# Designing a minibinder against a Boletales alcohol dehydrogenase-like protein

The target was an alcohol dehydrogenase-like N-terminal domain-containing protein from Boletales fungi, and the sequence used may represent just one domain.

Target sequence: MTRMRAVLIKGGHGPIENLYIGEADKPIPKKGQVLVKIIAFGLNRMDIFQRQGGYPVPPGASSILGVEFSGCVAELGEGVTRWAVGDEVFGLAGGGAYAEFINCEEGLLMKKPGHLSWVEAASIPENYLTGE

The site spanned the target strand from Lys37 to Leu43, the helix from Arg45 to Gln52, and patches around Leu19 and Val119. A 72-residue minibinder met it mainly through its first helix and fourth strand.

Starting binder: ERIYRLEVGGKTIELTLRRDDDDDGRAVVEAENIELTDENIRAFQALIDEAEDDRTIGVSLEDGKVRIVALR

Co-folded model of the target and the binder:
Amino acid sequence: MTRMRAVLIKGGHGPIENLYIGEADKPIPKKGQVLVKIIAFGLNRMDIFQRQGGYPVPPGASSILGVEFSGCVAELGEGVTRWAVGDEVFGLAGGGAYAEFINCEEGLLMKKPGHLSWVEAASIPENYLTGE
Amino acid sequence: ERIYRLEVGGKTIELTLRRDDDDDGRAVVEAENIELTDENIRAFQALIDEAEDDRTIGVSLEDGKVRIVALR
């Protein structure tokens, strides 16, 4: 079982002091999913609400914070045709971006423009989604 | 126009907020050599929580780069 670094929450939720960097299982991409090696991730106000216990995590979904990221495709799940290993991407997920790897549905990934840095791509609002 | 100062990883980051009439003003601060640590992750969330505006912070896992974007 391969491990990765991730930002975790002691007790699963709570005050900001409960955040720490630890280890979690590296995700395995399922059918239609892409495993991305994260180079940069985004933090926003939604993460704070989630840390405080504001959202139940659906069964099977990541409890790791973070919904925005940029990185490189590391592995393809079954049936994925839109991406190749090594592609530079950014995307959105329902959680799991505060980590070294994230599973993402292939339809929620976007090609990272070459002129954007990794931290720019991980902190992008919707204005890059309007076709530049 | 407002200037906000934050210390992260021993560095002072200044965030300058500029507002104009066409709503395209955003404050962007970029910093380097900001290590990803327990303390720094907590500081980033605190910065977002304290903000009067919406704020997104991009953090690299390994090369110490951080980008703070205010006003969305």
């Amino acid at each position: 079982m391969t491990r990765m670094r991730a930002v975790l929450i002691k007790g699963g939720h709570g005050p900001i002091e409960n955040l720490y960097i630890g280890e979690a299982d590296k995700p395995i991409p399922k059918k239609g999913q892409v495993l991305v090696k994260i180079i940069a991730f985004g933090l926003n106000r939604m993460d704070i609400f989630q840390r405080q216990g504001g959202y139940p995590v659906p069964p099977g979904a990541s409890s790791i914070l973070g919904v925005e990221f940029s990185g490189c495709v590391a592995e393809l799940g079954e049936g994925v045709t839109r991406w190749a290993v090594g592609d530079e991407v950014f995307g959105l997920a329902g959680g799991g971006a505060y980590a070294e790897f994230i599973n993402c549905e292939e339809g929620l990934l976007m090609k990272k423009p070459g002129h954007l840095s990794w931290v720019e791509a991980a902190s992008i609002p919707e204005n890059y989604l309007t076709g530049e | 126009e407002r200037i906000y100062r934050l210390e992260v990883g021993g560095k002072t980051i200044e965030l300058t907020l500029r507002r104009d009439d066409d709503d395209d003003g955003r404050a962007v601060v970029e910093a380097e050599n900001i290590e990803l640590t327990d303390e720094n992750i907590r500081a980033f969330q605190a910065l977002i929580d304290e903000a009067e505006d919406d704020r997104t912070i991009g953090v690299s896992l390994e090369d110490g780069k951080v980008r703070i974007v205010a006003l969305r």

All structures and outcomes here were computed predictions, untested by experiment. Each variant was compared with the parent sequence, meaning the best design up to that point. Mutations always refer to the binder.

## 1. Position 42

Mutating arginine 42 to alanine gave a poorer predicted binder. The helical arginine had lain against target Ile16, Glu17 and Leu19, hydrogen bonding to the backbone of the latter two. Alanine kept only the Ile16 contact, suggesting that reach and hydrogen-bond donors mattered here.

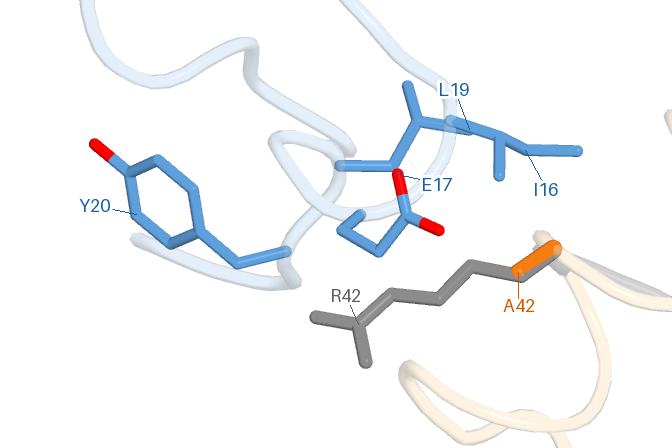
Arginine 42 (gray) to alanine (orange), with target Ile16, Glu17, Leu19 and Tyr20 in blue. In every panel, a dashed line is a polar contact in that particular model; some don't hold up in repeat predictions, and the text doesn't count them.

## 2. Positions 59 and 72

Changing valine 59 to leucine and arginine 72 to phenylalanine left the score essentially level, and the parent sequence stayed. Leucine preserved valine's backbone pairing with target Phe41 and its contacts with Phe41 and Leu43, although binder Ile57 lost its packing against Leu43. Neither residue at the binder's terminal position 72 engaged the target consistently.

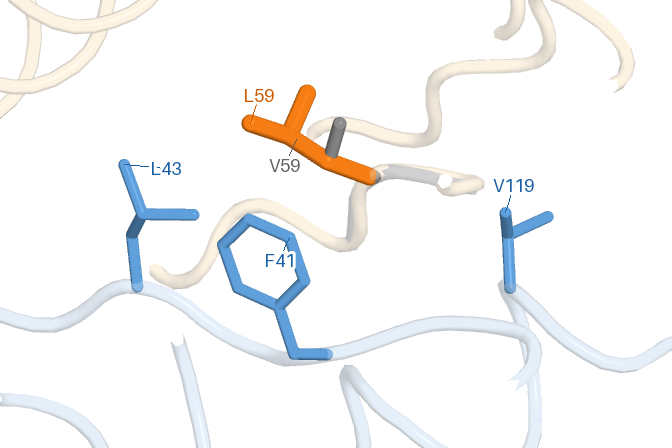
Valine 59 to leucine, beside target Phe41, Leu43 and Val119.

## 3. Position 55

Arginine 55 to glutamate produced a large predicted loss. Arginine had only grazed target Leu43, Asn44 and Arg45, and glutamate made no lasting contact. Other contacts shifted both ways, without clearly explaining the loss. Another negative charge directly after binder Glu52, Asp53 and Asp54 may have destabilized this stretch.

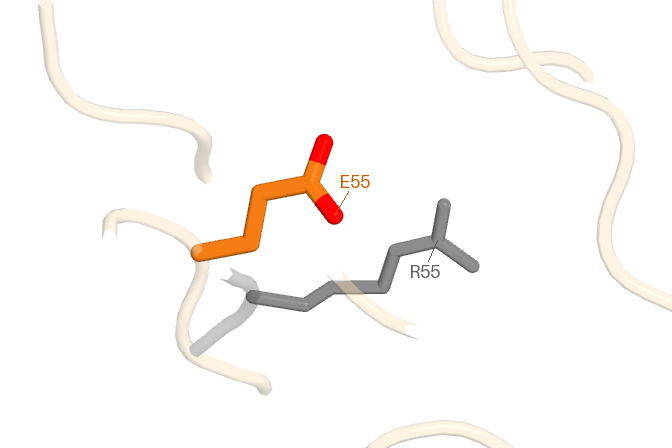
Arginine 55 to glutamate, with no target residue near enough to draw.

## 4. Position 54

With aspartate 54 mutated to alanine, the modelled interaction was about as strong as before, and the mutation was not kept. A salt bridge to target Arg45 disappeared, so that pairing apparently contributed little.

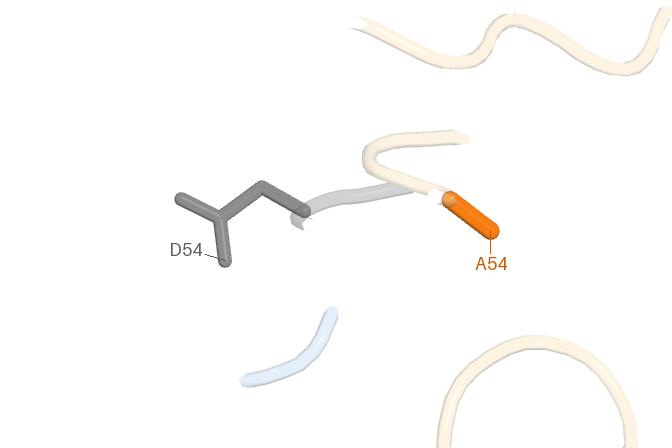
Aspartate 54 to alanine, with the old binder overlaid on the new pose and no target residue close enough to show.

## 5. Positions 45 and 57

Glutamine 45 to aspartate, together with isoleucine 57 to glutamine, made the modelled interface deteriorate sharply. The variant could not be placed reliably on the target. In the parent sequence, Gln45 had nestled against target Ile16, Leu19 and Ile48 while hydrogen bonding to Arg51 and Tyr98, and binder Ile57 had paired with and rested on target Leu43. Burying a short, charged side chain or losing a hydrophobic one could each have been responsible.

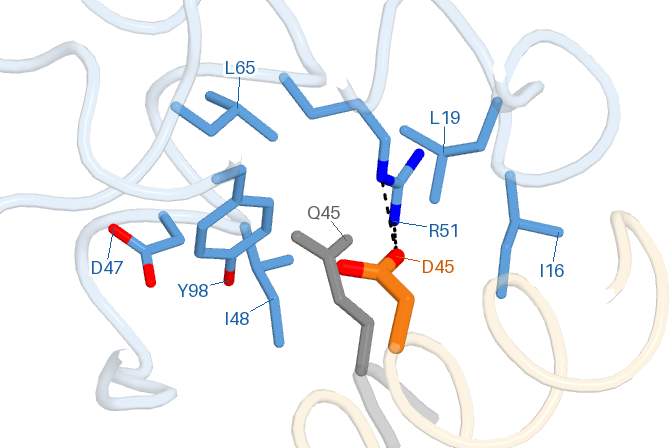
Glutamine 45 to aspartate, among target Ile16, Leu19, Ile48, Arg51 and Tyr98.

## 6. Positions 57 and 58

The variant combining isoleucine 57 to proline with glycine 58 to serine was far inferior by the score. It had no dependable binding geometry. Proline lacks an amide hydrogen and plausibly disrupted the backbone pairing with target Leu43. Serine added bulk where glycine had skimmed target Phe41, Gly42, Val119 and Ser123, but the two effects could not be separated.

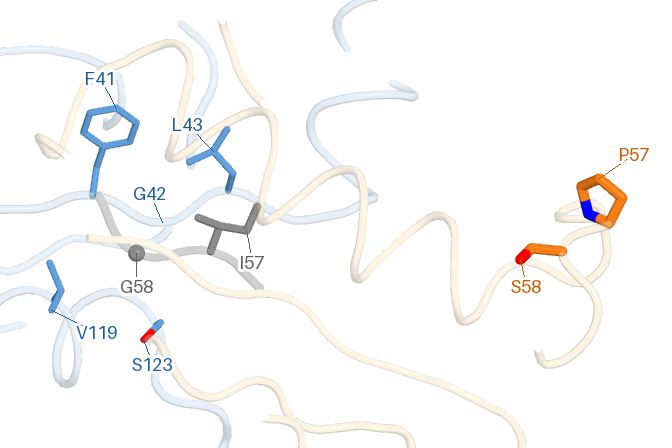
Isoleucine 57 to proline and glycine 58 to serine, overlaid on the earlier pose near target Phe41, Gly42, Leu43, Val119 and Ser123.

## 7. Positions 51 and 60

When alanine 51 to valine accompanied serine 60 to aspartate, the modelled interaction became much weaker. Valine retained the binder loop's backbone hydrogen bond to target Arg45. Aspartate, like serine, only brushed target Ile39, Ala40 and Val119, and now Trp118 too. A charge beside these nonpolar residues may have been costly, though valine could also have strained the loop.

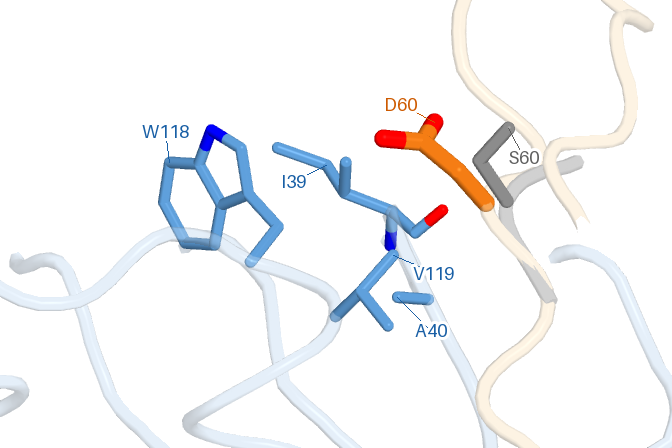
Serine 60 to aspartate, near target Ile39, Ala40, Trp118 and Val119.

## 8. Positions 45 and 61

A predicted loss followed glutamine 45 to methionine and leucine 61 to isoleucine. Methionine touched target Ile16, Leu19 and Tyr98 but gave up glutamine's hydrogen bonds to Arg51 and Tyr98. Isoleucine kept leucine's backbone pairing with target Ile39 and contacts with Ile38 and Phe41, but not Glu100. Binder Arg42 also let go of target Glu17. The missing hydrogen bonds were a plausible, unisolated cause, despite a new salt bridge from binder Asp49 to target Arg51.

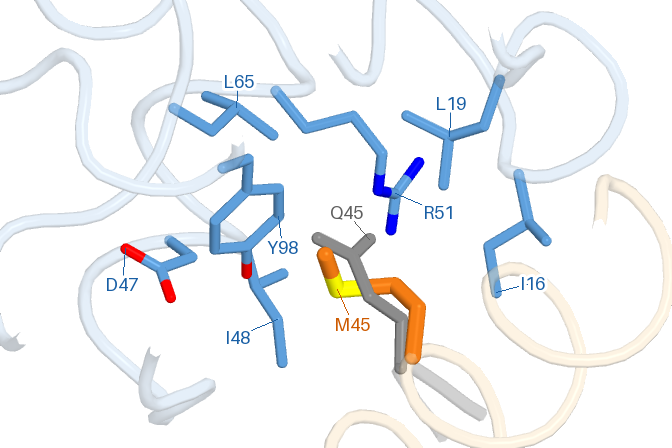
Glutamine 45 to methionine, surrounded by target Ile16, Leu19, Ile48, Arg51 and Tyr98.

## 9. Position 58

Glycine 58 to proline made a far poorer predicted binder. The model found no convincing placement for it. Glycine had sat between the residues pairing with target Leu43 and Phe41, where proline's ring probably distorted the strand or crowded the target.

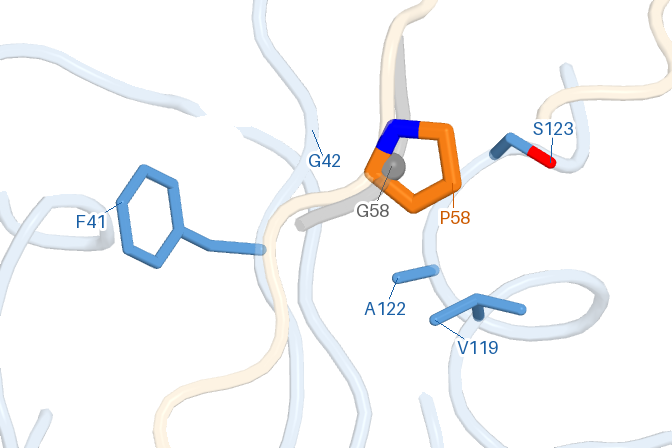
Glycine 58 to proline, facing target Phe41, Gly42, Val119, Ala122 and Ser123.

## 10. Position 72

Arginine 72 to glutamine was inferior by the score. Neither side chain stayed in touch with the target, so the contacts offered no explanation.

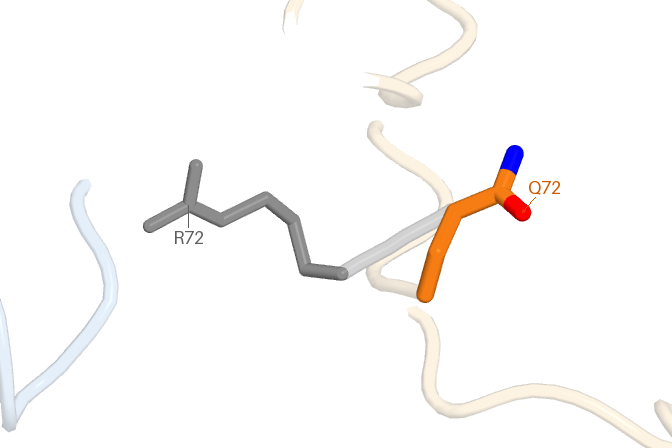
Arginine 72 to glutamine, with the old binder overlaid on the new pose and no target residue within drawing range.

## 11. Positions 59 and 60

Valine 59 to phenylalanine, paired with serine 60 to asparagine, brought a predicted gain, and this variant became the parent sequence. Phenylalanine kept the backbone pairing and side-chain contact with target Phe41 but lost Leu43, which binder Phe44 now touched. Asparagine settled against target Ile39, which serine had scarcely reached, and binder Glu62 formed a salt bridge with target Lys37. Aromatic packing and a longer neutral side chain may both have helped, but neither was tested alone.

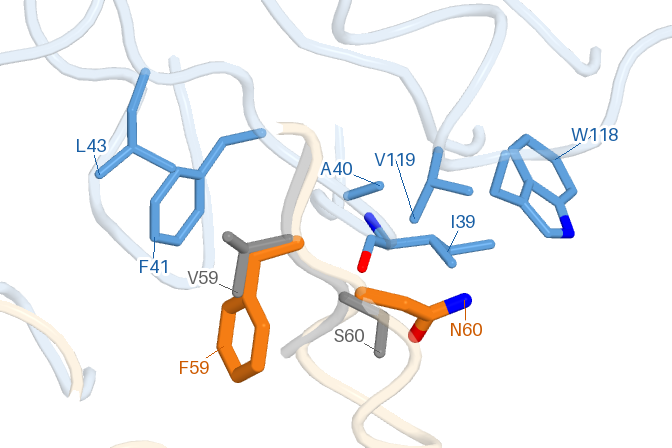
Valine 59 to phenylalanine and serine 60 to asparagine, near target Ile39, Ala40, Phe41, Leu43, Trp118 and Val119.

## 12. Positions 48 and 59

The modelled interface deteriorated with isoleucine 48 to leucine and phenylalanine 59 to histidine. Leucine still met target Leu43, Asn44 and Ile48 and hydrogen bonded to Arg45 through its backbone, but no longer leaned against Arg45. The more polar histidine kept only the backbone pairing with target Phe41. Binder Asn60 and Leu61 also lost packing against target Ile39 and Ile38, respectively, suggesting a looser fit overall.

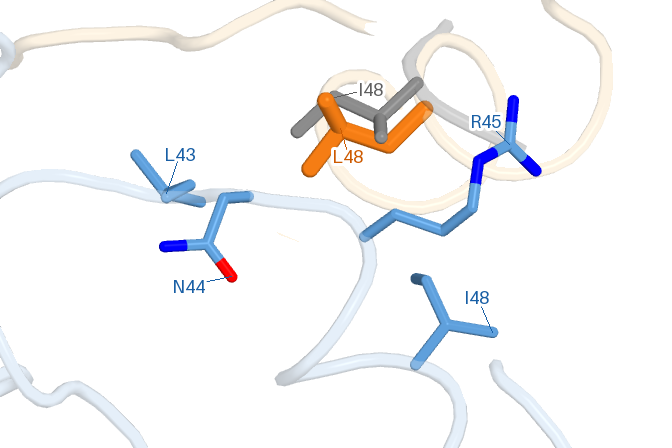
Isoleucine 48 to leucine, against target Leu43, Asn44, Arg45 and Ile48.

## 13. Position 38

Aspartate 38 to arginine made no real difference to the score and was not carried forward. Arginine still lay against target Tyr20 but lost the hydrogen bond to the Ile21 backbone. This helix position seemed to tolerate either charge.

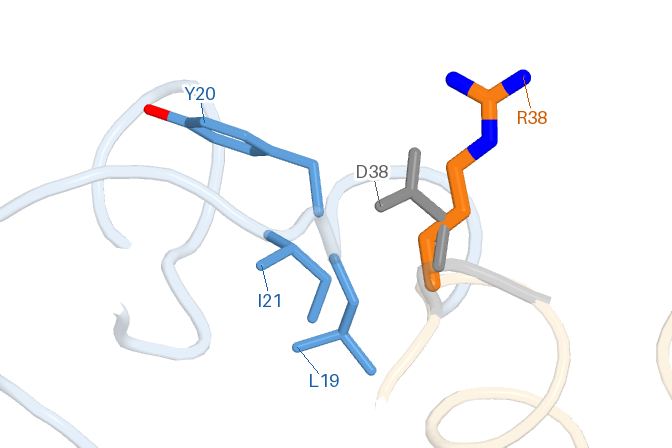
Aspartate 38 to arginine, alongside target Leu19, Tyr20 and Ile21.

## 14. Position 59

Predicted binding held steady after phenylalanine 59 to tyrosine, so phenylalanine remained. Tyrosine reproduced the backbone pairing and packing with target Phe41, and its hydroxyl brought no evident benefit.

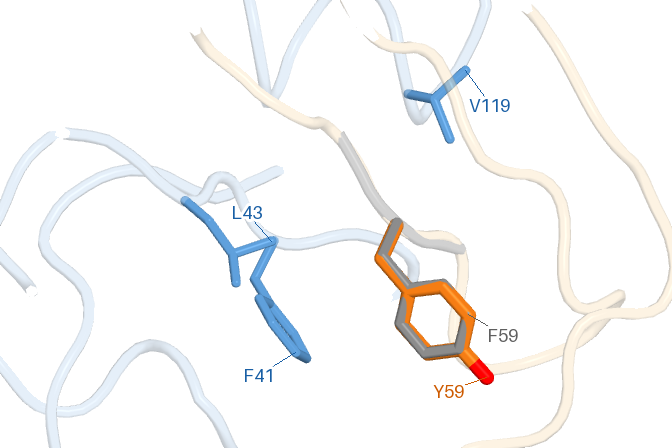
Phenylalanine 59 to tyrosine, by target Phe41, Leu43 and Val119.

## 15. Position 55

Arginine 55 to isoleucine was far superior by the score and was adopted into the parent sequence. Both side chains made only glancing contact with target Leu43 and Asn44, so the contacts did not explain the gain. Beta-branched isoleucine favors strands and may have steadied the start of the binder's pairing strand, which would also fit glutamate's poor showing there.

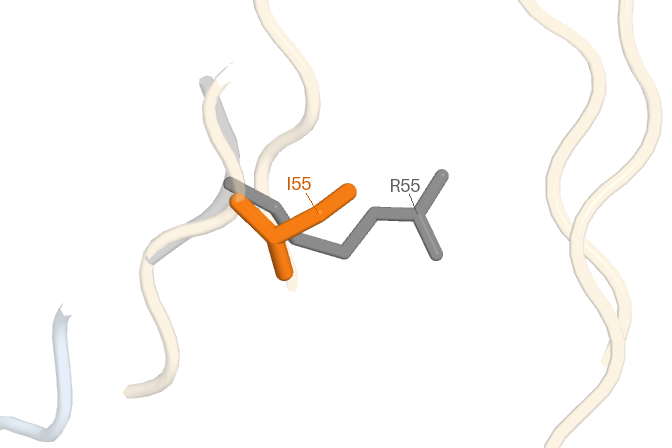
Arginine 55 to isoleucine, with no target residue close enough to appear.

## 16. Position 70

The modelled interaction weakened on mutating alanine 70 to isoleucine. Neither residue, on the binder's fifth strand, made persistent target contact. Binder Arg42 was no longer near the like-charged target Lys10, but that would hardly explain a loss.

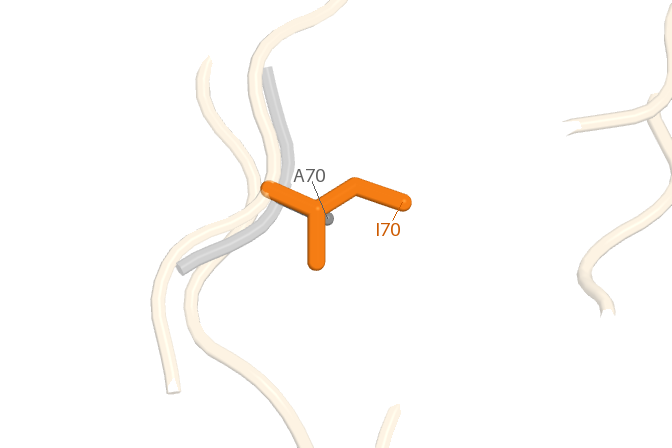
Alanine 70 to isoleucine, with no target residue near enough to display.

## What the predictions favored

The best design came from variant 15 and carried arginine 55 to isoleucine, valine 59 to phenylalanine and serine 60 to asparagine. It was a far better predicted binder than the starting design, with a confidently modelled interface.

Final binder: ERIYRLEVGGKTIELTLRRDDDDDGRAVVEAENIELTDENIRAFQALIDEAEDDITIGFNLEDGKVRIVALR

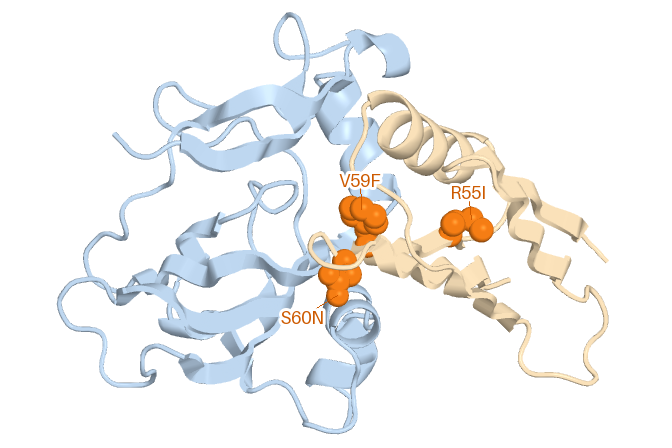
The final complex, with the target in pale blue, the binder in pale orange and side chains changed from the start as orange spheres.

The predictions favored a strand that paired its backbone with target Leu43, Phe41 and Ile39 through binder Ile57, Phe59 and Leu61, with hydrophobic side chains covering Leu43, Phe41 and Ile38. Tyrosine served equally well at binder position 59. The best strand also had isoleucine at 55, glycine at 58 and neutral asparagine at 60.

On the binder's helix, they favored the long, hydrogen-donating Arg42 reaching the backbone of target Glu17 and Leu19. Evidence from paired mutations also supported keeping binder Gln45, which bonded to target Arg51 and Tyr98, and hydrophobic binder Ile48 beside target Leu43 and Arg45. The polar interactions of binder Asp38 and Asp54 appeared dispensable.

The clearest things to avoid were proline in the pairing strand and glutamate at binder position 55. Aspartate at 45 or 60, methionine at 45, glutamine at 57 and histidine at 59 were suspect, though each was tested only alongside another mutation. Even away from the interface, isoleucine at 70 and glutamine at 72 weakened predicted binding.